# A minibinder against an S-protein homolog from Euphorbiaceae

The binder covered a largely loop-built surface of the target, an S-protein homolog from Euphorbiaceae. Two loop segments presented exposed hydrophobic side chains, among them three phenylalanines, and a more polar stretch running into a helix lay alongside.

Target sequence: MVPTTKVHSSPSLLLLLILLLAIYHHRHHPVLARRPVETENEDGFCFKFRVHVINGLSSNANPLFLRCWSLDDDLGEHHLYIGGDFNFKFGLKVFGRTLFTCFFEWDNKNQHVDVFRDNVEANLCCDTQTCFWRAQDEGIFFSVDSQTWDKKFNWTSSVV

Starting binder, 65 residues in three helices: DDELDDLLAELRRLIREYGGNSELSERFLRYLERVIRRGDRELARRQIRRFKRYYRRQAEERRRR

A model of the two together, with the target as the first chain:
């Protein structure tokens, strides 16, 4: 608890230093100021979202096969070429859980991904109300803004 | 704030009466706590009314199924 003590000696200088550091960090790290833990956007509490699933593979020799579903909806099967973007919009369920799952397959590789969970992606994607998933040769990547990407999954081999 | 307290009580009764996703309700209540703590009681009231309409709409849709 000691670090929260406000000492009276030189409070103007300390406050100035804190403000200058805050300004410096804000100017040099504007992207880092966008935390994905918020549950609020310009409309207030986040109830509605869109999920994108994108083919970011390096070659169309093996297009991306995709099937997505929830407990309520079968979103069907899709074959995506490079740059192809399957997306869907929905609202959070009040009765039951909101969970969308997609099966990804290309070449002899596959993976199952929960692309939206109402207690995970709902928080991460709230600021934009949009979640992005991208299949790449190296695995499956996630983004809240389509600019900064995190690898979340490796591919599983269909042969073993 | 008597209106805010009334709205919160009504919200809790709605959740109890219809049931539903407890994680969603908990997240919304935590959101309201943050809004109220920062002093934005008007926003809190608006969001409670919004959530209640959203909840009732889905309850109506569930009843038809």
């Amino acid at each position: 608890m000691v670090p929260t003590t406000k000492v009276h000696s030189s409070p103007s200088l300390l406050l100035l230093l804190i403000l200058l550091l805050a300004i410096y960090h804000h100017r040099h790290h504007p992207v880092l100021a966008r935390r994905p833990v918020e549950t609020e956007n310009e409309d207030g509490f986040c109830f509605k979202f869109r999920v994108h699933v994108i083919n970011g593979l390096s070659s169309n020799a093996n297009p991306l096969f995709l099937r997505c579903w929830s407990l309520d909806d079968d979103l069907g099967e899709h074959h995506l070429y490079i740059g192809g973007d399957f997306n869907f919009k929905f609202g959070l369920k009040v009765f039951g859980r909101t969970l969308f799952t997609c099966f990804f397959e290309w070449d002899n590789k596959n993976q199952h991904v929960d692309v939206f969970r109402d207690n995970v992606e709902a928080n991460l994607c709230c600021d934009t109300q949009t979640c992005f998933w991208r299949a790449q040769d190296e695995g499956i990547f996630f983004s809240v803004d389509s600019q900064t990407w995190d690898k979340k999954f490796n591919w599983t081999s269909s042969v073993v | 704030d008597d209106e805010l307290d009334d709205l919160l009580a009504e919200l809790r009764r709605l959740i109890r009466e219809y049931g539903g996703n407890s994680e969603l309700s908990e997240r919304f209540l935590r959101y309201l706590e943050r809004v109220i703590r920062r002093g934005d009681r008007e926003l809190a009231r608006r969001q409670i009314r919004r959530f209640k309409r959203y909840y009732r709409r889905q309850a109506e849709e569930r009843r038809r199924r």

All structures were computed, and every verdict on binding is a prediction drawn from them rather than a measurement.

At the outset, binder helix 2 lay against target F45 and reached toward target N119, A122 and N123. Helix 3 crossed target F47 and L92–F95, and the loop after helix 1 met target V94. Each step mutated the working design, meaning the best design up to that point. Mutations always refer to the binder.

## Helix 2 and the F45 patch

In step 1, the binder carrying F28Y was predicted to attach less firmly. F28, in helix 2, had rested against target F45, and the tyrosine kept that contact while also reaching target F47. The added hydroxyl may have been costly to bury among aromatic rings. The starting design was retained.

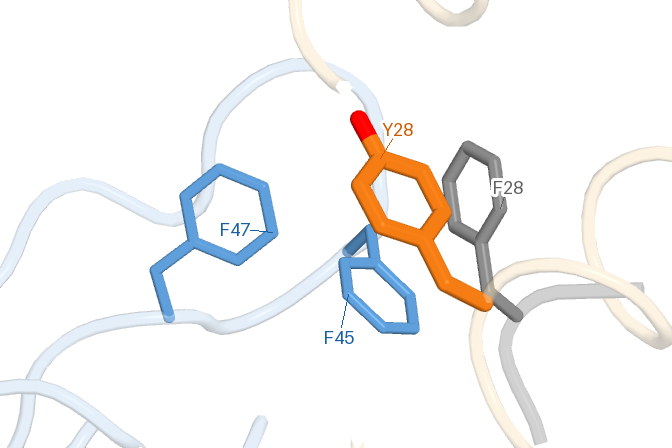
F28Y beside target F45 and F47, with the old side chain gray, the new one orange and target residues blue. The close-ups each come from a single predicted structure, whose polar contacts are dashed; a bond that most other predictions lack is treated as absent in the text.

The S22P variant of step 2 showed improved predicted binding and became the working design. Neither serine nor proline held a steady contact with the target, so the contacts did not explain the gain. Proline often suits the first turn of a helix and may have stiffened the start of helix 2.

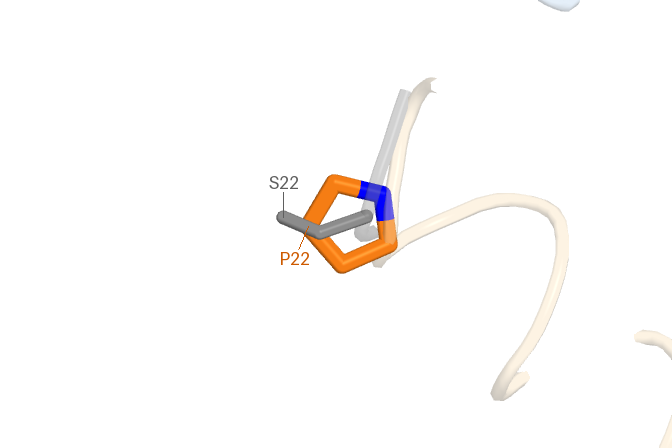
S22P, with no target residue close enough to be drawn.

In silico, R27F (step 3) sharply lowered affinity and was dropped. In the working design, R27 of helix 2 lay on target F45 and hydrogen-bonded to the backbone of target D118. The phenylalanine touched target F45, A122 and N123 but could not make that bond. Binder Q47 also lost its contact with target G44 and its hydrogen bond to the F45 backbone. These losses may have outweighed the ring's new contacts in this background.

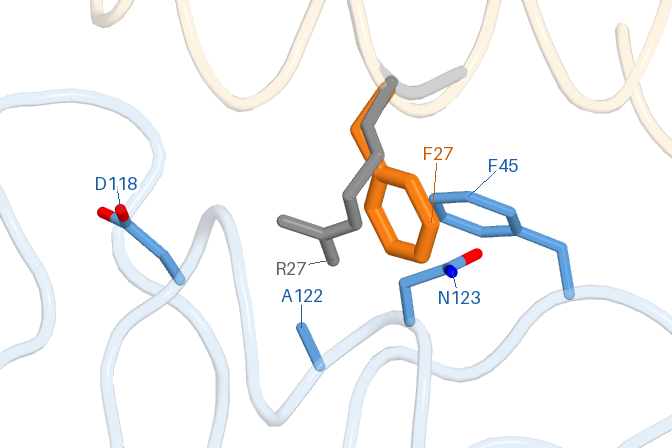
R27F near target F45, D118, A122 and N123, with the old binder laid onto the new pose.

## Helix 3 and the L92–F95 segment

For N21S/L43K/R50W/Y54T (step 4), the computed call was far worse. In the loop, S21 kept the backbone pairing with target V94 but lacked the asparagine's hydrogen bond to target D118. In helix 3, K43 gained a salt bridge to target D43, while W50 lay on target F45 and F47 without the arginine's bond to the F45 backbone. Y54 had covered target F47, L92 and V94 and bonded to the L92 backbone, whereas threonine only grazed F47 and V94. The binder shifted, and the lost hydrogen bonds and aromatic cover plausibly contributed together.

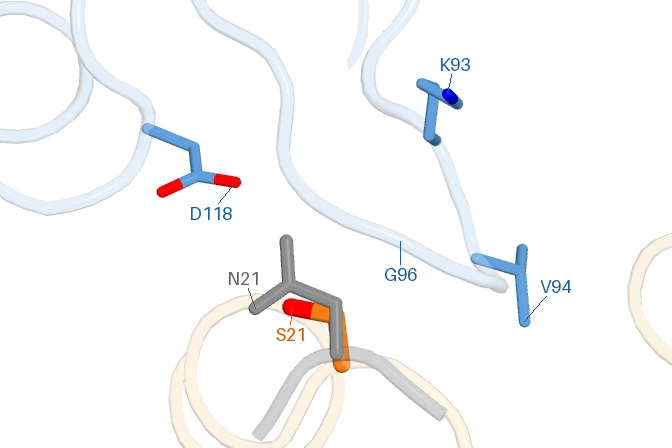
N21S near target K93, V94, G96 and D118, with the old binder laid onto the new pose.

With Q58Y (step 5), the binder was expected to attach far less firmly, and it could not be placed reliably on the target. Q58, in helix 3, had hydrogen-bonded to the backbone of target L92 and V94 while lying along K93, V94 and F95. An amide can donate and accept hydrogen bonds at once, and the bulkier tyrosine probably could not reproduce that fit.

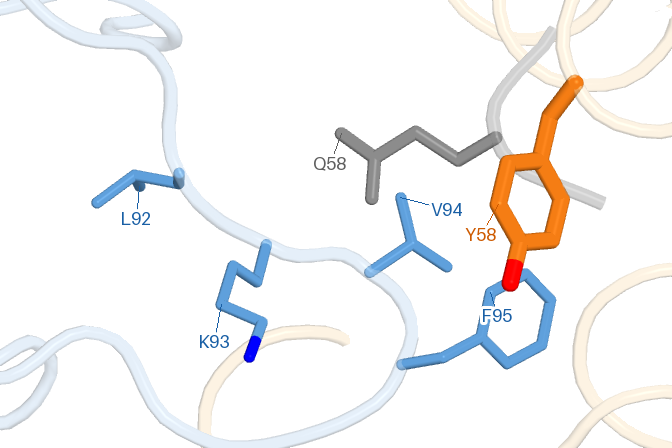
Q58Y near target L92, K93, V94 and F95, with the variant laid onto the earlier pose.

## The F45 patch and its rim

Predicted binding of Y18E/R27F/L43R/Q47E (step 6) was improved, and this variant became the working design. F27 lay across target F45, C46, A122, N123 and C126, a mostly nonpolar surface suited to a ring, and binder R30 gained a hydrogen bond to target N123. R43 formed a salt bridge with target D43, which leucine had merely touched. E47 preserved the glutamine's contact with target G44 and its bond to the F45 backbone. In helix 1, E18 largely gave up the tyrosine's contact with target F95, and binder Y31 lost a bond to the target D43 backbone.

R27F alone had been strongly unfavorable, so its effect appeared to depend on the accompanying mutations. The contacts made by binder position 47 survived here but not in step 3, although no single mutation could be credited.

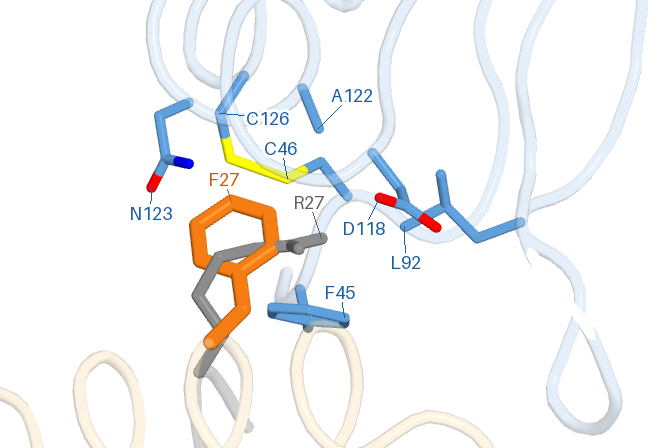
R27F among target F45, C46, A122, N123 and C126.

Modelled affinity fell steeply with L24M/R30Q/R50Y/F51L (step 7). L24, in helix 2, had bridged target F45, L92 and V94, while methionine met L92 and D118 instead. Q30 lost the hydrogen bond to target N123, although Y50 and L51 in helix 3 both still touched target F47. The binder moved, separating its F27 from target F45 and its N21 from target D118. This suggested that the mutations had jointly disturbed the fit around F45.

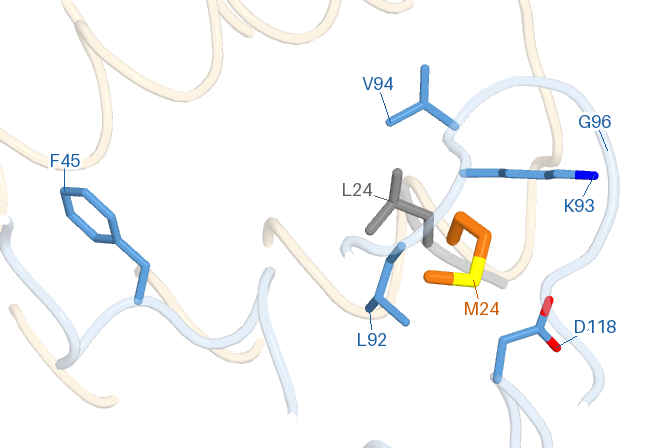
L24M near target F45, L92, V94 and D118.

Step 8 tested F28Y on the current working design, and the predicted call was worse. As before, the tyrosine added target F47 to the phenylalanine's contact with F45. This time the binder shifted, and its Y31 left target G44. Both backgrounds therefore favored the ring without a hydroxyl.

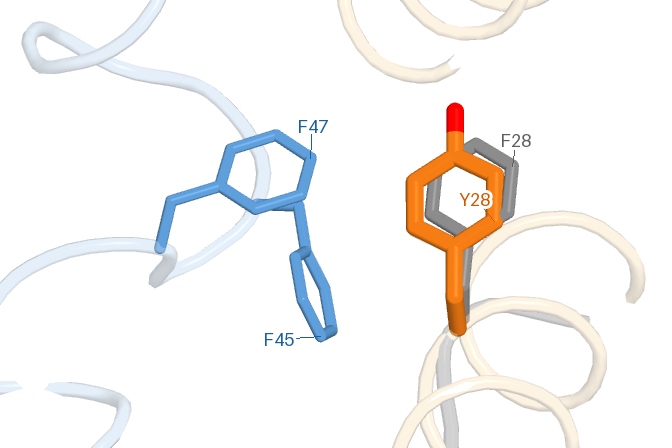
F28Y beside target F45 and F47, with the old binder laid onto the new pose.

Carrying F27D/R43L/Q58H/R62F (step 9), the binder was predicted to hold far less firmly, and no dependable binding position emerged. The mutations replaced the ring on target F45 and C126 with a charge, removed the salt bridge partner of target D43, and exchanged the amide that bonded to target L92 and V94 for histidine. They also replaced the arginine lying on target F95. The individual costs could not be separated.

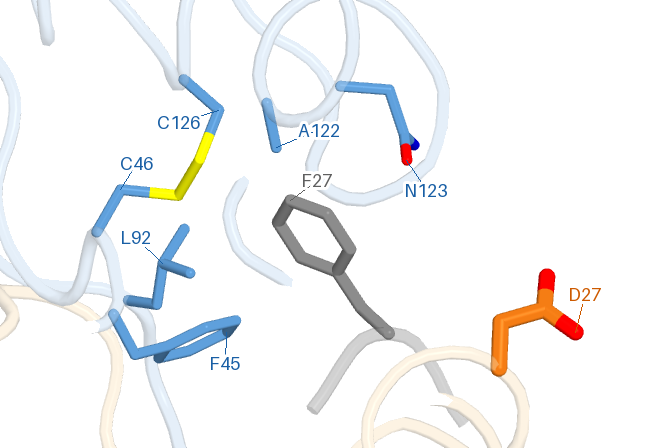
F27D near target F45, C46, A122, N123 and C126, with the variant laid onto the earlier pose.

## The loop and the flanking helices

The N21W variant (step 10) was severely impaired in predicted binding. N21 had paired backbone to backbone with target V94 and hydrogen-bonded to target D118, but tryptophan made no lasting contact. The binder shifted, its E23 leaving target N119 and its F27 leaving target C46 and C126. A new bond from binder R50 to the target F45 backbone did not compensate. The indole was probably too large for this close approach of the two backbones.

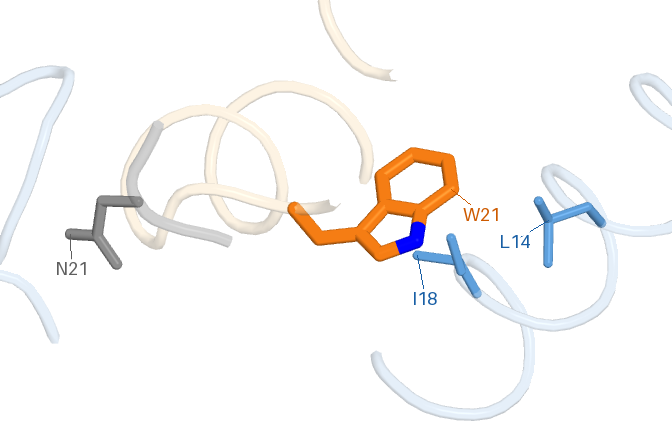
N21W with target L14 and I18, the old binder laid onto the new pose.

In silico, E18D/E23F/R43N/E47D (step 11) greatly lowered affinity and left the binder's placement uncertain. Previously, binder E18 had grazed target F95, E23 had rested on target N119, R43 had paired with target D43, and E47 had bonded to the target F45 backbone. Asparagine could not form the salt bridge, aspartate may have been too short at position 47, and a ring at position 23 may have suited its polar surroundings poorly.

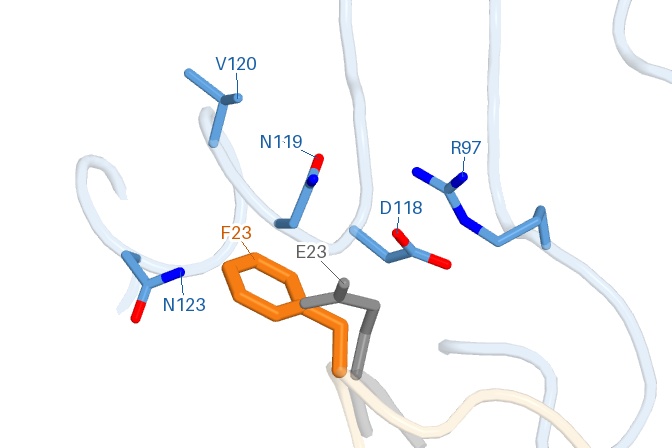
E23F near target R97, D118, N119 and N123, with the variant laid onto the earlier pose.

The computed call for E18D/Y31R/R43E/A59E (step 12) was far worse, with no trustworthy model of the complex. Y31, in helix 2, had covered target G44 and F45, and A59, in helix 3, had sat against target F95. Both nonpolar contacts now fell to charged residues, and E43 would be expected to repel target D43. Any of these could have contributed, as could the shortening of E18 at the edge of target F95.

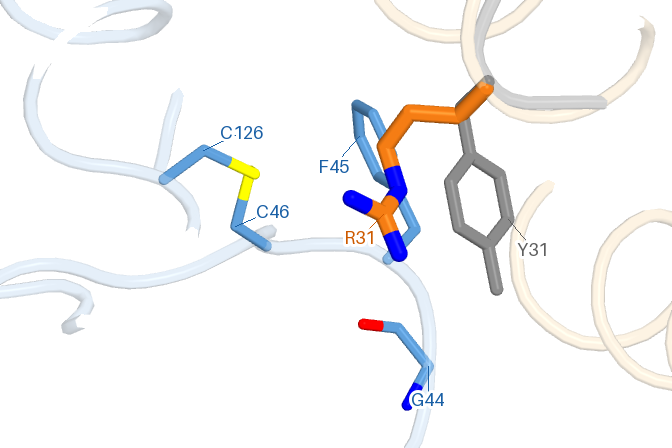
Y31R near target G44, F45, C46 and C126, with the variant laid onto the earlier pose.

With L24V/R30I/Y31W/Y55I (step 13), the binder was expected to attach less firmly. V24 kept target L92 but no longer reached F45 or V94, and I30 lost the hydrogen bond to target N123. W31 covered target G44 and F45 as tyrosine had. In helix 3, I55 retained target V94 but lost F95, which binder E18 now touched. Thinner hydrophobic cover was a likely cause, though no mutation was isolated.

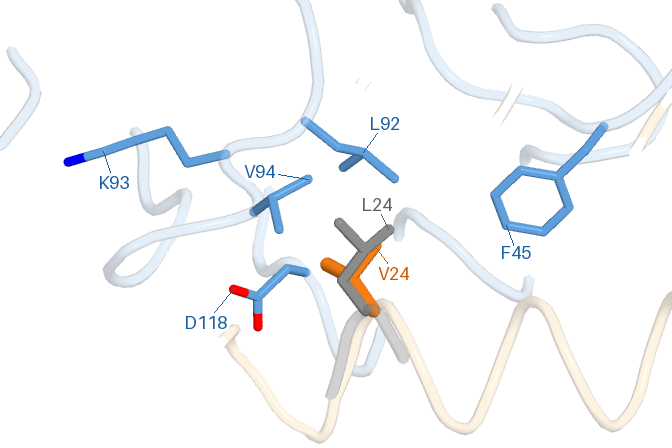
L24V near target F45, L92 and V94.

Predicted binding of the G20A variant (step 14) was essentially unchanged. Glycine and alanine at this loop position both only brushed target V94 and F95. Binder N21 gained contacts with target K93 and V94, and binder E23 with target R97, without evident benefit. The methyl group seemed tolerated, but the working design kept glycine.

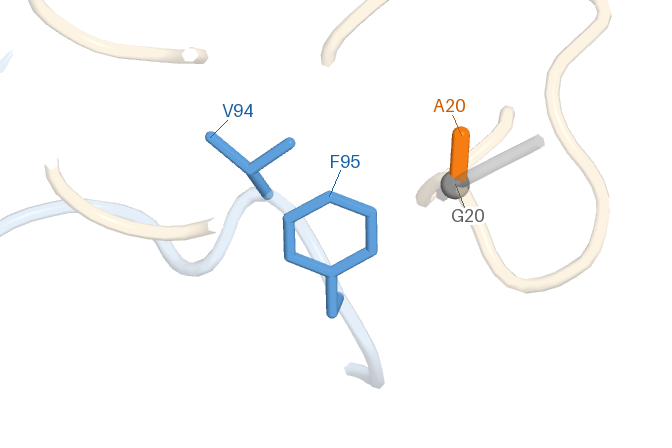
G20A beside target V94 and F95.

## Position 27 and the F95 edge

Modelled affinity dropped with F27N (step 15). Asparagine still touched target F45 but gave up C46, A122, N123 and C126. The binder shifted, and its R30 lost the bond to target N123 while its R50 gained one to the target F45 backbone. In this background, a small polar residue appeared unable to replace the ring's broad cover.

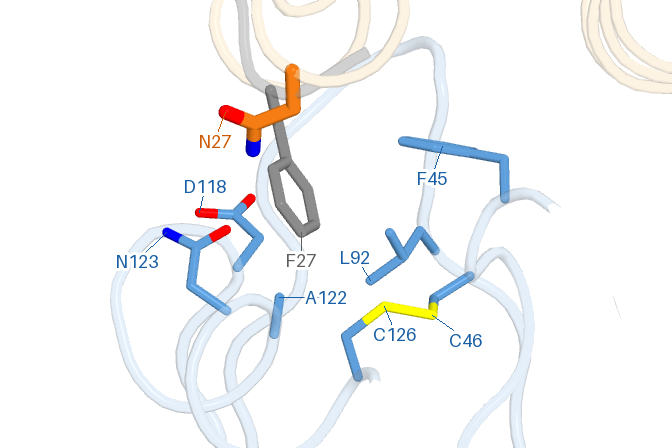
F27N near target F45, C46, A122, N123 and C126.

For F27Q/Y31F/V35A/R53E (step 16), the predicted call was worse. Q27 lay on target F45 and bonded to the D118 backbone, as arginine once had, but lost the ring's wider contacts, and the binder moved. F31 kept target G44 and F45, while positions 35 and 53 had no steady target contact before or after. The result was consistent with step 15, although the other mutations may have contributed.

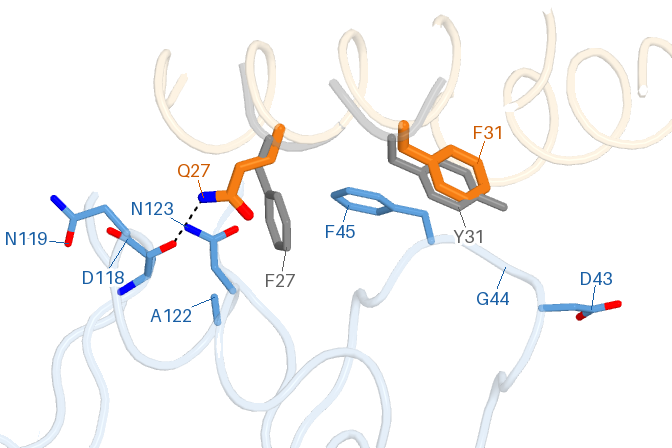
F27Q and Y31F near target G44, F45, D118, A122 and N123.

Carrying R62F (step 17), the binder was predicted to attach about as firmly as before, and arginine was retained. Both residues, near the end of helix 3, lay against target F95. The arginine's aliphatic stem apparently served as well as a ring at this edge.

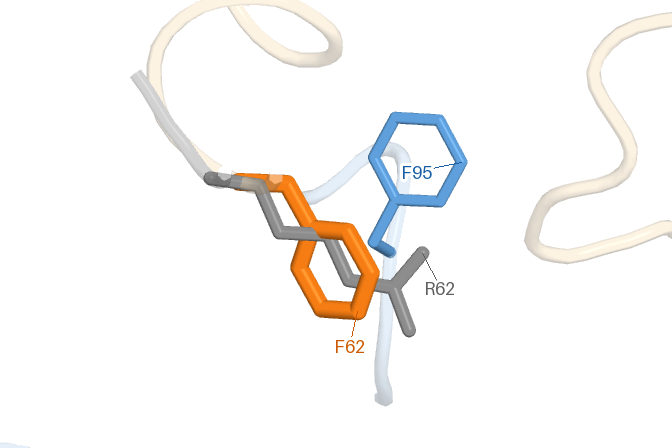
R62F beside target F95.

The E23D/F28L/A59P/R62Y variant (step 18) was heavily impaired in computed binding. The binder moved onto a different surface, with D23 skimming target R67 instead of N119 and L28 meeting target W69 instead of F45. P59 and Y62 both lost target F95, and the hydrogen bonds from binder R30 and Y54 disappeared. Proline may have distorted helix 3 while the smaller L28 loosened the contact with target F45.

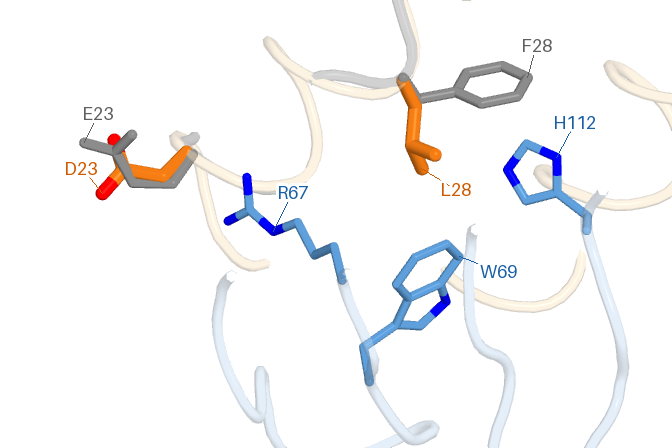
E23D and F28L near target R67, W69 and H112, with the old binder laid onto the new pose.

## The interface as a whole

The best design was that of step 6, carrying Y18E/S22P/R27F/L43R/Q47E. Its interface was modelled with confidence, and its predicted binding was far better than that of the starting binder.

Final sequence: DDELDDLLAELRRLIREEGGNPELSEFFLRYLERVIRRGDRERARREIRRFKRYYRRQAEERRRR

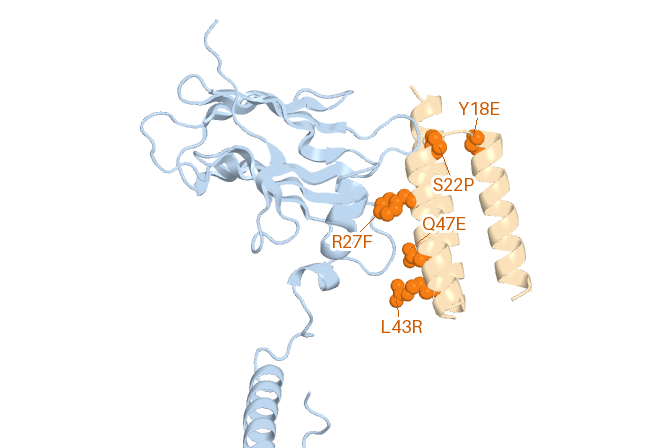
The final complex, with the target pale blue, the binder pale orange and side chains that differ from the start as orange spheres.

The predictions favored broad hydrophobic cover of the target's exposed phenylalanines. Binder L24, F28 and an aromatic residue at 31 surrounded target F45, with F27 extending toward target C126, though only in the company of the other step 6 mutations. Binder R50, F51 and Y54 covered target F47, while Y55, A59 and either arginine or phenylalanine at 62 met target F95.

They also favored closely fitted polar groups: binder N21 at target V94 and D118, Q58 and Y54 along the target L92–V94 backbone, and proline at 22 just behind these contacts. R30 at target N123, R43 at target D43 and E47 at the target F45 backbone completed the rim, although these three were never tested singly.

The clearest changes to avoid were bulky rings at binder positions 21 and 58, a hydroxyl at 28 and, in the final background, a small polar residue at 27. Smaller side chains at 24, 54 or 55, charges at 31 or 59, an acid at 43 and proline at 59 were disfavored only in combination with other mutations.